Shaping a nanobody against a bacterial endonuclease

Our target is a bacterial endonuclease, or possibly one domain of it, and our binder is a nanobody, a single antibody domain.

The target sequence: MYLYIVQSQKDFSFYIGTTERLMERLKEHNKGLSTFTRTKRPWILVYCEWYRSKTDCLKRERQLKKHKMGWRKIKERIKNSIMRG

The starting nanobody: QVKLQESGGGLVQPGESLTLSCAVSVRIDSLQFMGWYRQAPGKQREMVASILLDGSTFYLDSVKGRFTVSRDNTKNTVKLQMNSLKPEDTAIYYCNAALRERRRIEFYWGQGTQVTVSS

Here is the predicted structure of the unmutated complex.
């Protein structure tokens, strides 16, 4: 299972999600099939992690959504892969 | 490495048209994203139009129906056709591209081209 982070090229905001099918999920976001991401299209994949365990992946997603420091550390590591508006 | 160069800016009257071009130093069919952004004095940069690898296009609401983004793979350029220009379209226009280099995505900016619509 993938934890993934996409960045809006419209307003440079981020969306964190999980999926079994990463490329198909990205296409769905850019086709407007998700209400939360539709208005900020297009989206570009900027980061992902793969977990064998679904439980571990969902725990990671929950922790990143709750704790600014974990997300900040990821942004630092991928600074050349994101827009800084 | 990757170079983007905008051209086609200038001074025009309201209602007139301009075509902006962005010349790209790598094959544009390998780019994940191409976008046009603009920045007016004292304002934040905003996305005006963009095109993805699969040909999907996206527009700022205020330019929808007036602006068209396209790419020409034979000339290795991305174009922005700007019709029915208004004074509020006055800005520096930048092209931007996202390219997957090895295991990372990198963004590249052009130098910008001035578009001025007289009031």
């Amino acid at each position: 299972m993938y934890l993934y982070i996409v960045q809006s090229q419209k307003d440079f905001s981020f969306y964190i999600g999980t999926t079994e099918r990463l490329m198909e999920r990205l296409k769905e976001h850019n086709k407007g099939l998700s209400t939360f991401t539709r208005t900020k299209r297009p989206w570009i994949l900027v980061y992902c992690e793969w977990y064998r365990s679904k439980t571990d992946c969902l725990k990671r997603e929950r922790q990143l959504k709750k704790h600014k420091m974990g997300w900040r550390k990821i942004k630092e590591r991928i600074k050349n892969s994101i827009m800084r508006g | 490495q990757v170079k983007l160069q905008e051209s086609g800016g200038g001074l025009v009257q309201p209602g007139e048209s301009l075509t902006l071009s962005c010349a790209v130093s790598v094959r544009i069919d390998s780019l994940q994203f191409m976008g046009w952004y603009r920045q007016a004095p004292g304002k934040q940069r905003e996305m005006v139009a963009s095109i993805l690898l699969d040909g999907s296009t996206f527009y700022l609401d205020s330019v929808k129906g007036r602006f068209t983004v396209s790419r020409d793979n034979t000339k290795n350029t991305v174009k922005l056709q700007m019709n029915s220009l208004k004074p509020e379209d006055t800005a520096i226009y930048y092209c931007n591209a996202a390219l997957r280099e090895r295991r990372r995505i990198e963004f590249y900016w052009g130098q910008g081209t001035q578009v001025t619509v007289s009031s």

Residues are numbered sequentially along each chain, without any antibody numbering scheme. The site combines strand residues such as Ile44 and Leu45, loop residues such as Gln9, Pro42 and Met83, and helical stretches around Asn30 and Ser81. Every structure here is a model, so every effect on binding is a prediction and not a measurement.

Each mutant carries several swaps in the nanobody and is compared with the template, the best design up to that point.

Mutant 1. We begin in CDR2 with Ser50Gln and Phe58His, and the result is expected to be a much weaker binder. In the template, Ser50 only grazes target Pro42, while Phe58 rests against target Arg41 and Pro42. The mutant has no reliable pose. A phenyl ring suits a proline ring and the hydrocarbon stem of an arginine, so the smaller, more polar histidine may be a poor substitute, though the glutamine could also be responsible.

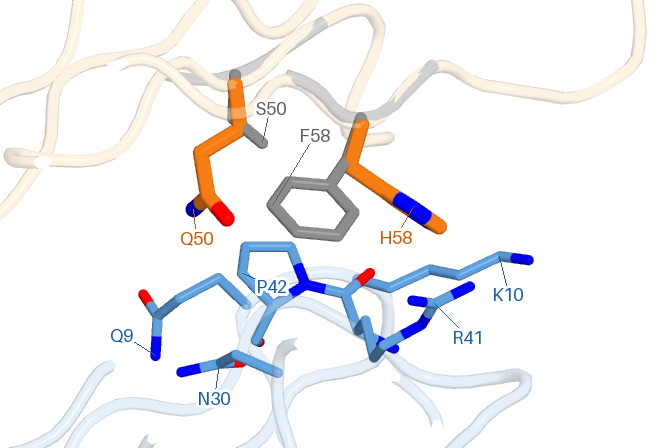
Phe58His and Ser50Gln, laid onto the template's pose near target Asn30, Arg41 and Pro42, with old side chains gray, new ones orange and target residues blue. Each close-up shows one of several predicted models, with close polar atoms joined by dashes; the text follows the consensus of the predictions, so the two can differ.

Mutant 2. Leu52Tyr in CDR2, with Ala98Arg and Phe107Tyr in CDR3, is computed to be unfavorable. The template's Leu52 touches target Asn30, Phe107 lies against target Ile44, Ser81 and Met83, and Ala98 has no consistent partner. All three swaps add bulk, so crowding is plausible, but the model settles on no pose in which to check it.

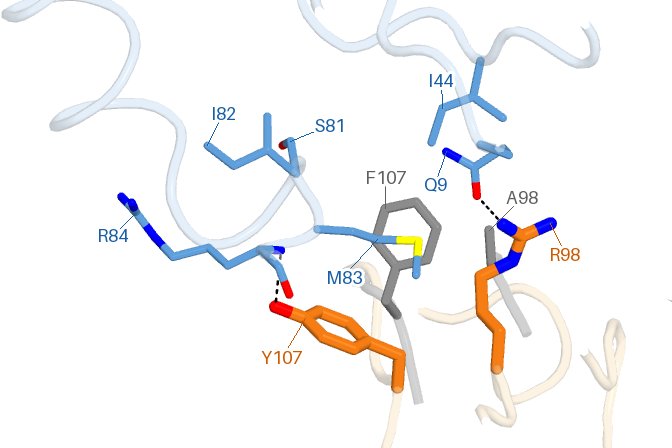
Phe107Tyr and Ala98Arg near target Ile44, Ser81 and Met83.

Mutant 3. With Phe33Leu in CDR1, Phe58Leu in CDR2 and Ile105Tyr in CDR3, the nanobody is far less likely to bind, by the model. Phe33 normally covers target Gln9 and Ile44, Phe58 covers target Arg41 and Pro42, and the backbone of Ile105 hydrogen-bonds to target Ser81. No dependable pose remains. Leucine keeps the hydrophobic character, so the flat shape of the rings may matter, or the tyrosine may be too large.

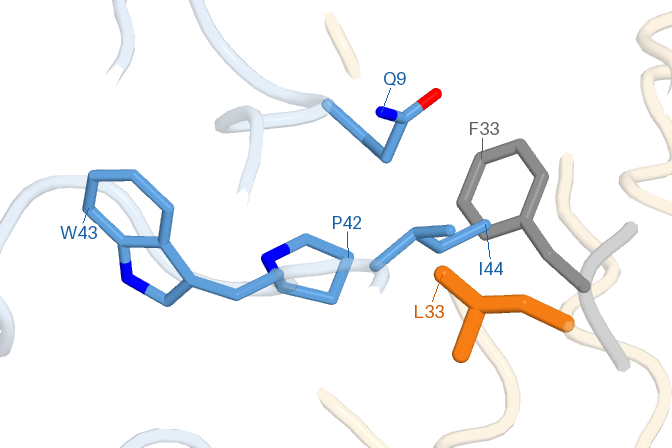
Phe33Leu near target Gln9, Pro42 and Ile44.

Mutant 4. Next come Phe33Ala in CDR1 and Arg104Trp in CDR3, and the modelled interface deteriorates. Ala33 still reaches target Ile44 but loses Gln9. Trp104 finds no lasting partner, where the arginine at least brushed target Ser81. Framework Tyr37 gains a contact with target Met83, which apparently does not make up for the missing ring.

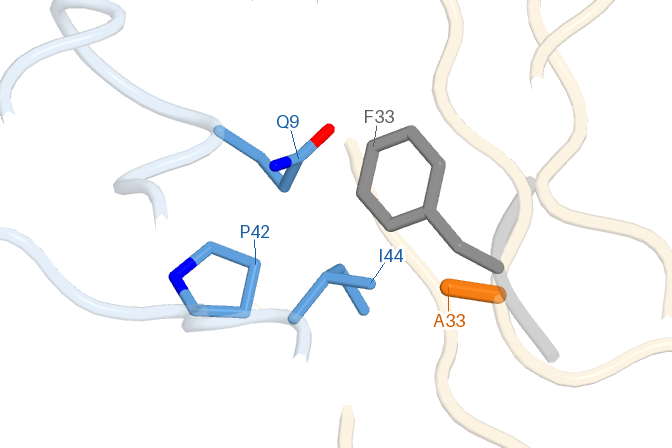
Phe33Ala near target Gln9, Pro42 and Ile44.

Mutant 5. Pairing Leu52Gly in CDR2 with Phe107Trp in CDR3 is expected to hurt badly. Glycine removes the side chain that meets target Asn30 and makes the loop more flexible. Tryptophan puts a double ring where a single one sits among target Ile44, Ser81 and Met83. Either could explain why the model cannot place this mutant convincingly.

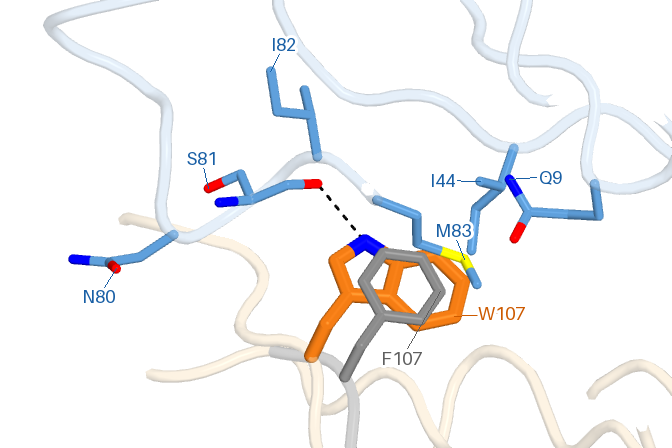
Phe107Trp near target Ile44, Ser81 and Met83.

Mutant 6. Phe58Glu in CDR2, together with Ala98Leu and Glu106Thr in CDR3, is computed to be strongly unfavorable. In the template, Ala98 makes no regular contact and Glu106 just skims target Asn80. We might imagine Glu58 pairing with target Arg41, but no credible pose emerges. One reading is that this spot values a ring to pack against more than an opposite charge.

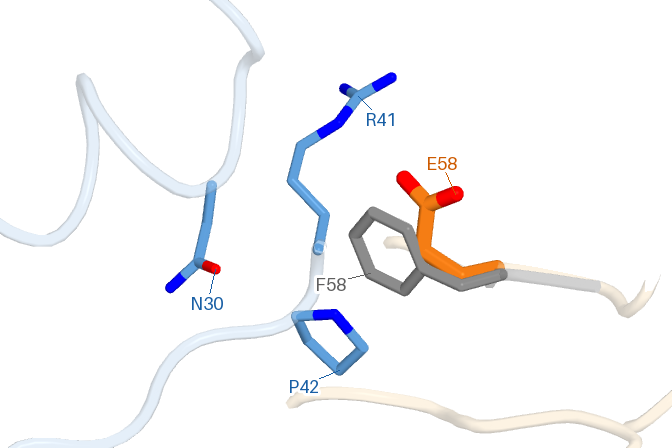
Phe58Glu near target Asn30, Arg41 and Pro42.

Mutant 7. Two CDR3 swaps, Arg103Gly and Phe107His, give what is expected to be a stronger binder. Position 103 has no stable target contact before or after. His107 keeps target Met83 but gives up the phenylalanine's packing on Ile44 and Ser81, so these contacts do not explain the gain. Perhaps glycine lets the loop relax, or a compact polar ring fits better. Both swaps enter the template.

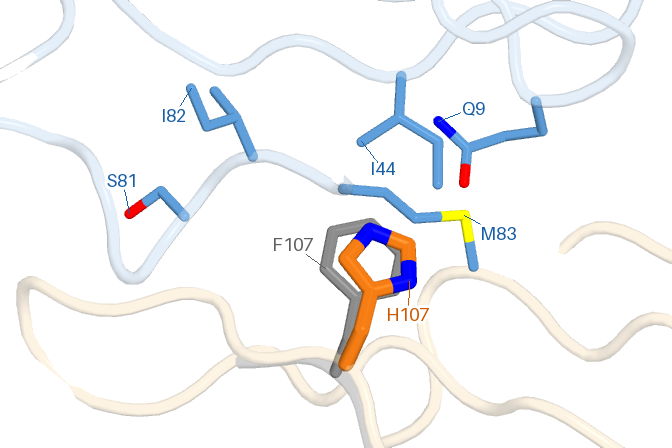
Phe107His near target Ile44, Ser81 and Met83.

Mutant 8. When we make Phe58His in CDR2 and His107Ser in CDR3, predicted binding becomes much weaker. In this template Phe58 spans target Asn30, Arg41 and Pro42, and His107 leans on target Met83. Serine is probably too short to take over that job, and for the mutant the model again finds no trustworthy pose. Every replacement of Phe58 so far has ended this way, though always alongside other swaps.

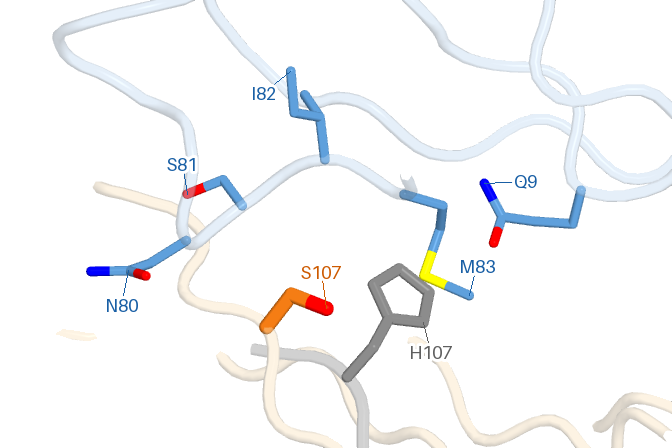
His107Ser near target Asn80, Ser81 and Met83.

Mutant 9. Now we combine Phe33Tyr in CDR1, Ser50Met in CDR2 and Ile105Ala in CDR3, and the modelled interface improves. Where Ser50 hardly reached target Pro42, the long, flexible Met50 packs against Gln9, Pro42 and Ile44. Tyr33 keeps target Ile44 and trades Gln9 and Pro42 for Met83, so the methionine seems to cover ground that the ring leaves. Ala105 preserves the backbone hydrogen bond to target Ser81.

The pose also shifts. The binder's Gln32 now hydrogen-bonds to the backbone of target Leu45, its Gln44 meets target Gly85, and its Tyr37 bonds to target Gln9 itself instead of that residue's backbone. Binder Met47 lets go of target Lys10, and Leu52 of target Pro42. We cannot divide the credit, and all three swaps carry forward.

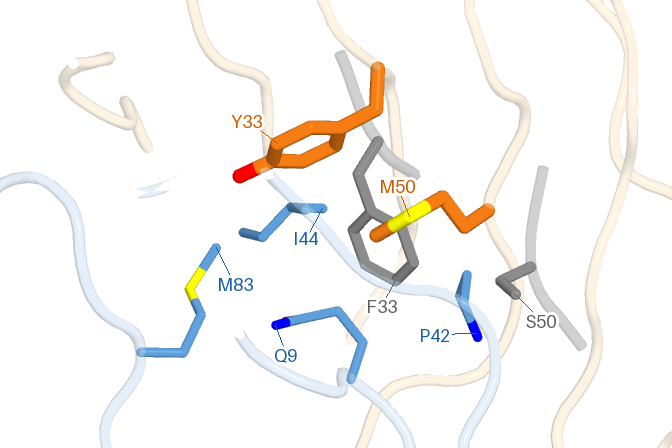
Phe33Tyr and Ser50Met near target Gln9, Pro42, Ile44 and Met83.

Mutant 10. Gln32Asp and Met34Ser in CDR1, plus Ala105Val in CDR3, leave the nanobody less likely to bind, by the model. The shorter, charged Asp32 loses both the packing and the hydrogen bond with target Leu45. Position 34 has no firm target contact either way. Val105 keeps its backbone bond to target Ser81, but nearby His107 loses a backbone-to-backbone bond with target Asn80 and its contact with Ile82. Both CDR1 and CDR3 appear to loosen.

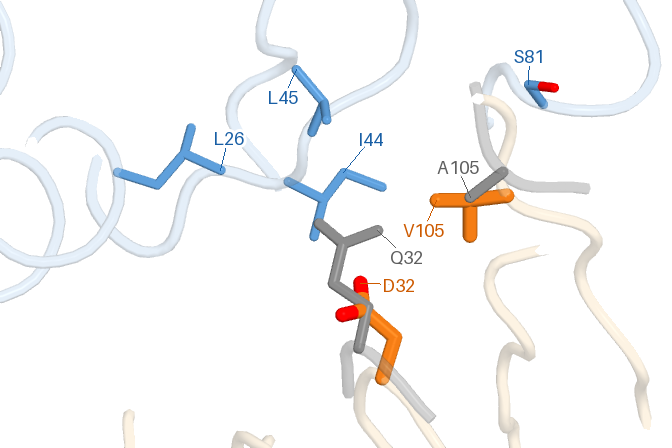
Ala105Val and Gln32Asp near target Leu26, Leu45 and Ser81.

Mutant 11. Tyr33Leu in CDR1 and Arg102Tyr in CDR3 are expected to hurt a great deal. Leu33 touches target Gln9 in place of Ile44 and Met83, and Tyr102 loses the arginine's faint contact with target Cys48. The pose moves, and older contacts return: Tyr37 bonds to the backbone of target Gln9, and Leu52 meets target Pro42. The binder's Gln32 loses its bond to target Leu45, and its Gln44 leaves target Gly85. This suggests that Tyr33 helps hold the newer pose.

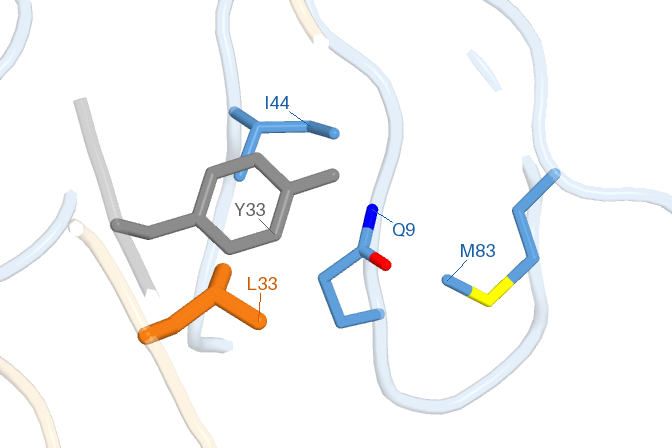
Tyr33Leu near target Gln9, Ile44 and Met83.

Mutant 12. Three CDR2 swaps, Met50Ser, Leu52His and Asp54Arg, produce a much weaker binder in the prediction. They remove the methionine lying across target Gln9, Pro42 and Ile44, alter the contact with target Asn30, and put a positive charge near target Lys31, which Asp54 only just reaches. Lost packing and charge repulsion are both reasonable suspects, but there is no reliable pose to separate them.

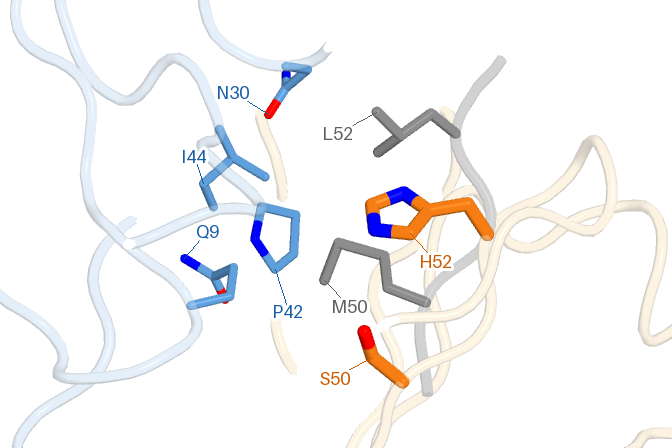
Met50Ser and Leu52His near target Gln9, Asn30, Pro42 and Ile44.

Mutant 13. With Tyr33Asp in CDR1 and Arg100Ile in CDR3, the modelled interface deteriorates sharply. Asp33 retains target Ile44 but loses Met83, and a carboxylate beside a hydrophobic side chain is likely to be costly. Ile100 reaches target Leu45, where the arginine had no steady partner. Meanwhile, Gln32 loses its hydrogen bond to that same leucine, and His107 loses its backbone bond to target Asn80 and its packing on Ile82.

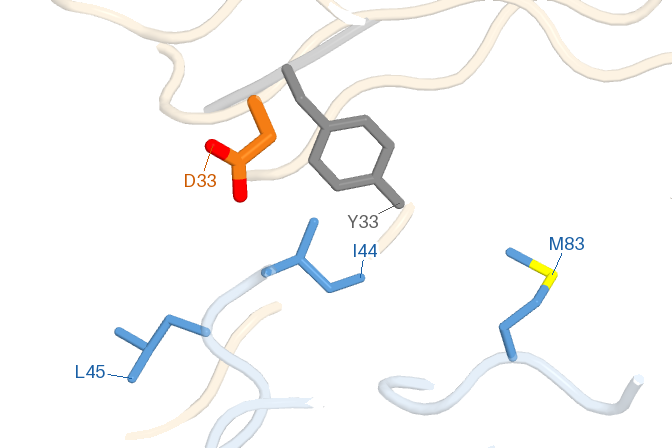
Tyr33Asp near target Ile44, Leu45 and Met83.

Mutant 14. Leu53Phe and Ser56Glu, both in CDR2, are computed to be favorable. Neither original residue holds a regular target contact. Phe53 now lies against target Met23 and Lys27, whose long side chains offer a good bed for an aromatic ring. Glu56 only brushes target Asn30 and Lys31, though its charge may suit the lysine. In CDR3, Asn96 gains target Met83 and Arg102 gains target Leu22, while His107 releases target Ile82. The interface spreads along the helix, and this mutant becomes the template.

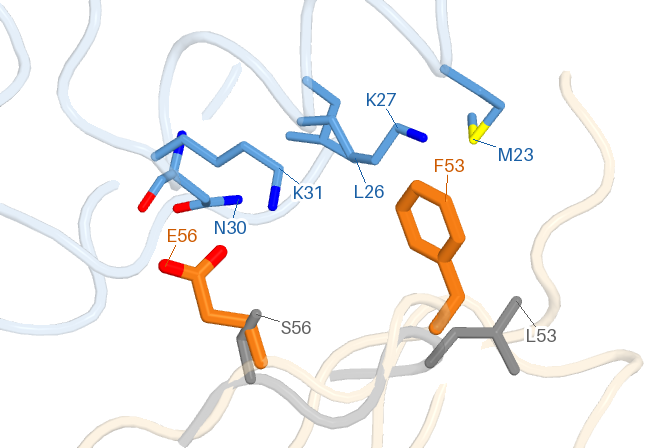
Leu53Phe and Ser56Glu near target Met23, Lys27, Asn30 and Lys31.

Mutant 15. Gln32Tyr in CDR1 with Ala98Gly in CDR3 is expected to be a weaker binder. Tyr32 keeps the packing and hydrogen bond with target Leu45, exchanging Leu26 for Ile44, and position 98 still has no consistent partner. The losses lie in CDR3: Asn96 leaves target Met83, Arg100 leaves target Met23, and Arg102 loses a hydrogen bond to target Tyr2. The bulky ring or the flexible glycine may unsettle that loop.

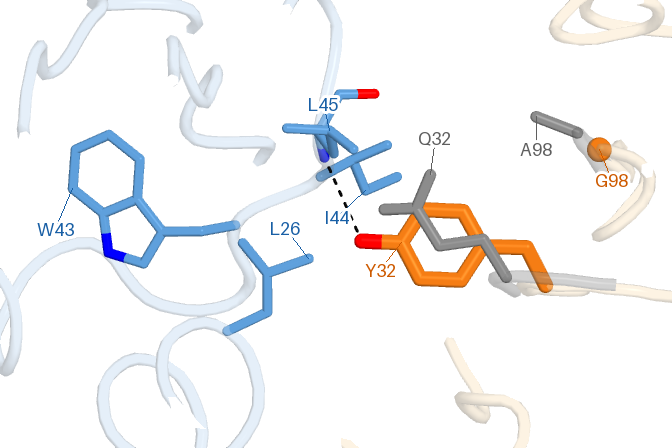
Gln32Tyr and Ala98Gly near target Leu26, Ile44 and Leu45.

Mutant 16. By the model, Tyr33Leu in CDR1, Leu52Tyr in CDR2 and Ala105Ser in CDR3 make binding far less likely. These positions meet target Ile44, Asn30 and Ser81, respectively, and the mutant has no convincing pose. Serine can in principle make the same backbone bond as alanine, so suspicion falls more on the other two swaps, both seen in earlier unfavorable mutants.

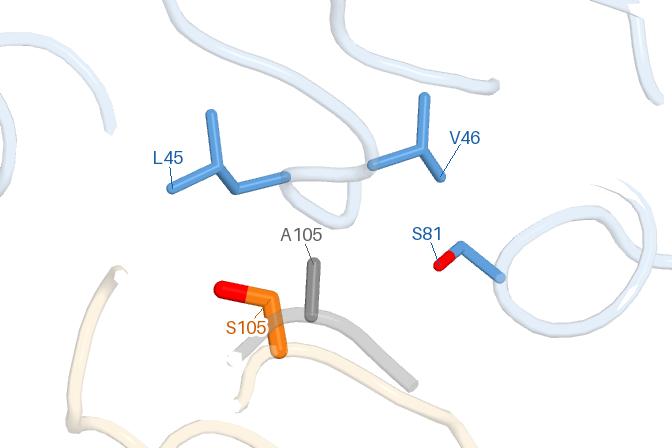
Ala105Ser, laid onto the template's pose near target Leu45, Val46 and Ser81.

Mutant 17. Gln32Tyr in CDR1 and Leu52Phe in CDR2 are computed to be unfavorable together. Tyr32 this time meets target Met23, giving up Leu26, Leu45 and the hydrogen bond. Phe52 leaves target Asn30 for Pro42 and Ile44, exactly the residues that Met50 now loses, and Asn96 slips off target Met83. The new ring seems to compete with its neighbor instead of adding coverage.

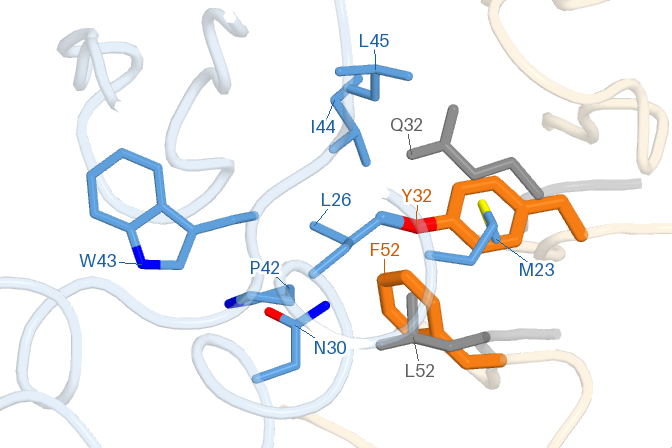
Gln32Tyr and Leu52Phe near target Met23, Asn30, Pro42, Ile44 and Leu45.

The best design overall is mutant 14, which carries Phe33Tyr, Ser50Met, Leu53Phe, Ser56Glu, Arg103Gly, Ile105Ala and Phe107His. It is expected to be a much stronger binder than the starting nanobody, although the model is only moderately confident of its interface.

Its sequence: QVKLQESGGGLVQPGESLTLSCAVSVRIDSLQYMGWYRQAPGKQREMVAMILFDGETFYLDSVKGRFTVSRDNTKNTVKLQMNSLKPEDTAIYYCNAALRERGRAEHYWGQGTQVTVSS

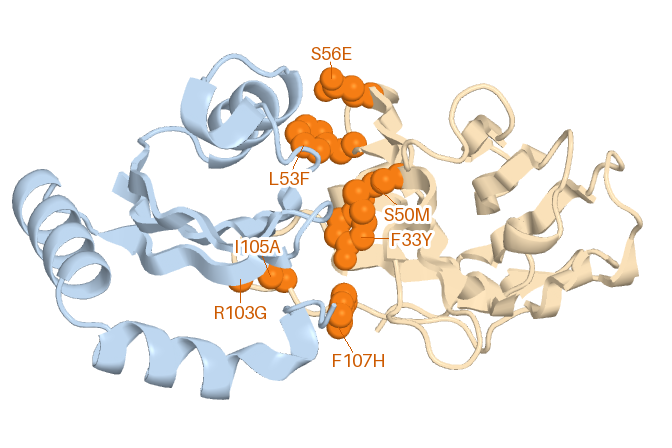
The whole final complex, with the target pale blue, the binder pale orange and side chains that differ from the start as orange spheres.

So what does this target want? Because the swaps always come in groups, each preference is an inference. The predictions favor close, largely hydrophobic cover over target Pro42 and Ile44, supplied by an aromatic ring at binder position 33, methionine at 50 and phenylalanine at 58. On the neighboring helix they favor leucine at 52 against target Asn30, phenylalanine at 53 against Met23 and Lys27, and perhaps acidic residues at 54 and 56 near the target's lysines.

Hydrogen bonds surround this packing. The binder's Gln32 bonds to the backbone of target Leu45, Tyr37 to target Gln9, and Arg102 to target Tyr2. In CDR3, the predictions favor alanine at 105 and histidine at 107, whose backbones hold target Ser81 and Asn80, while His107 joins Tyr37, Asn96 and Trp109 around target Met83.

They disfavor mutants that remove the ring at 33, replace Gln32, Leu52 or Phe58, or put tyrosine, tryptophan or serine at 107. In these models, added bulk is most promising where it reaches uncovered target surface, and least where it displaces a neighbor that already fits.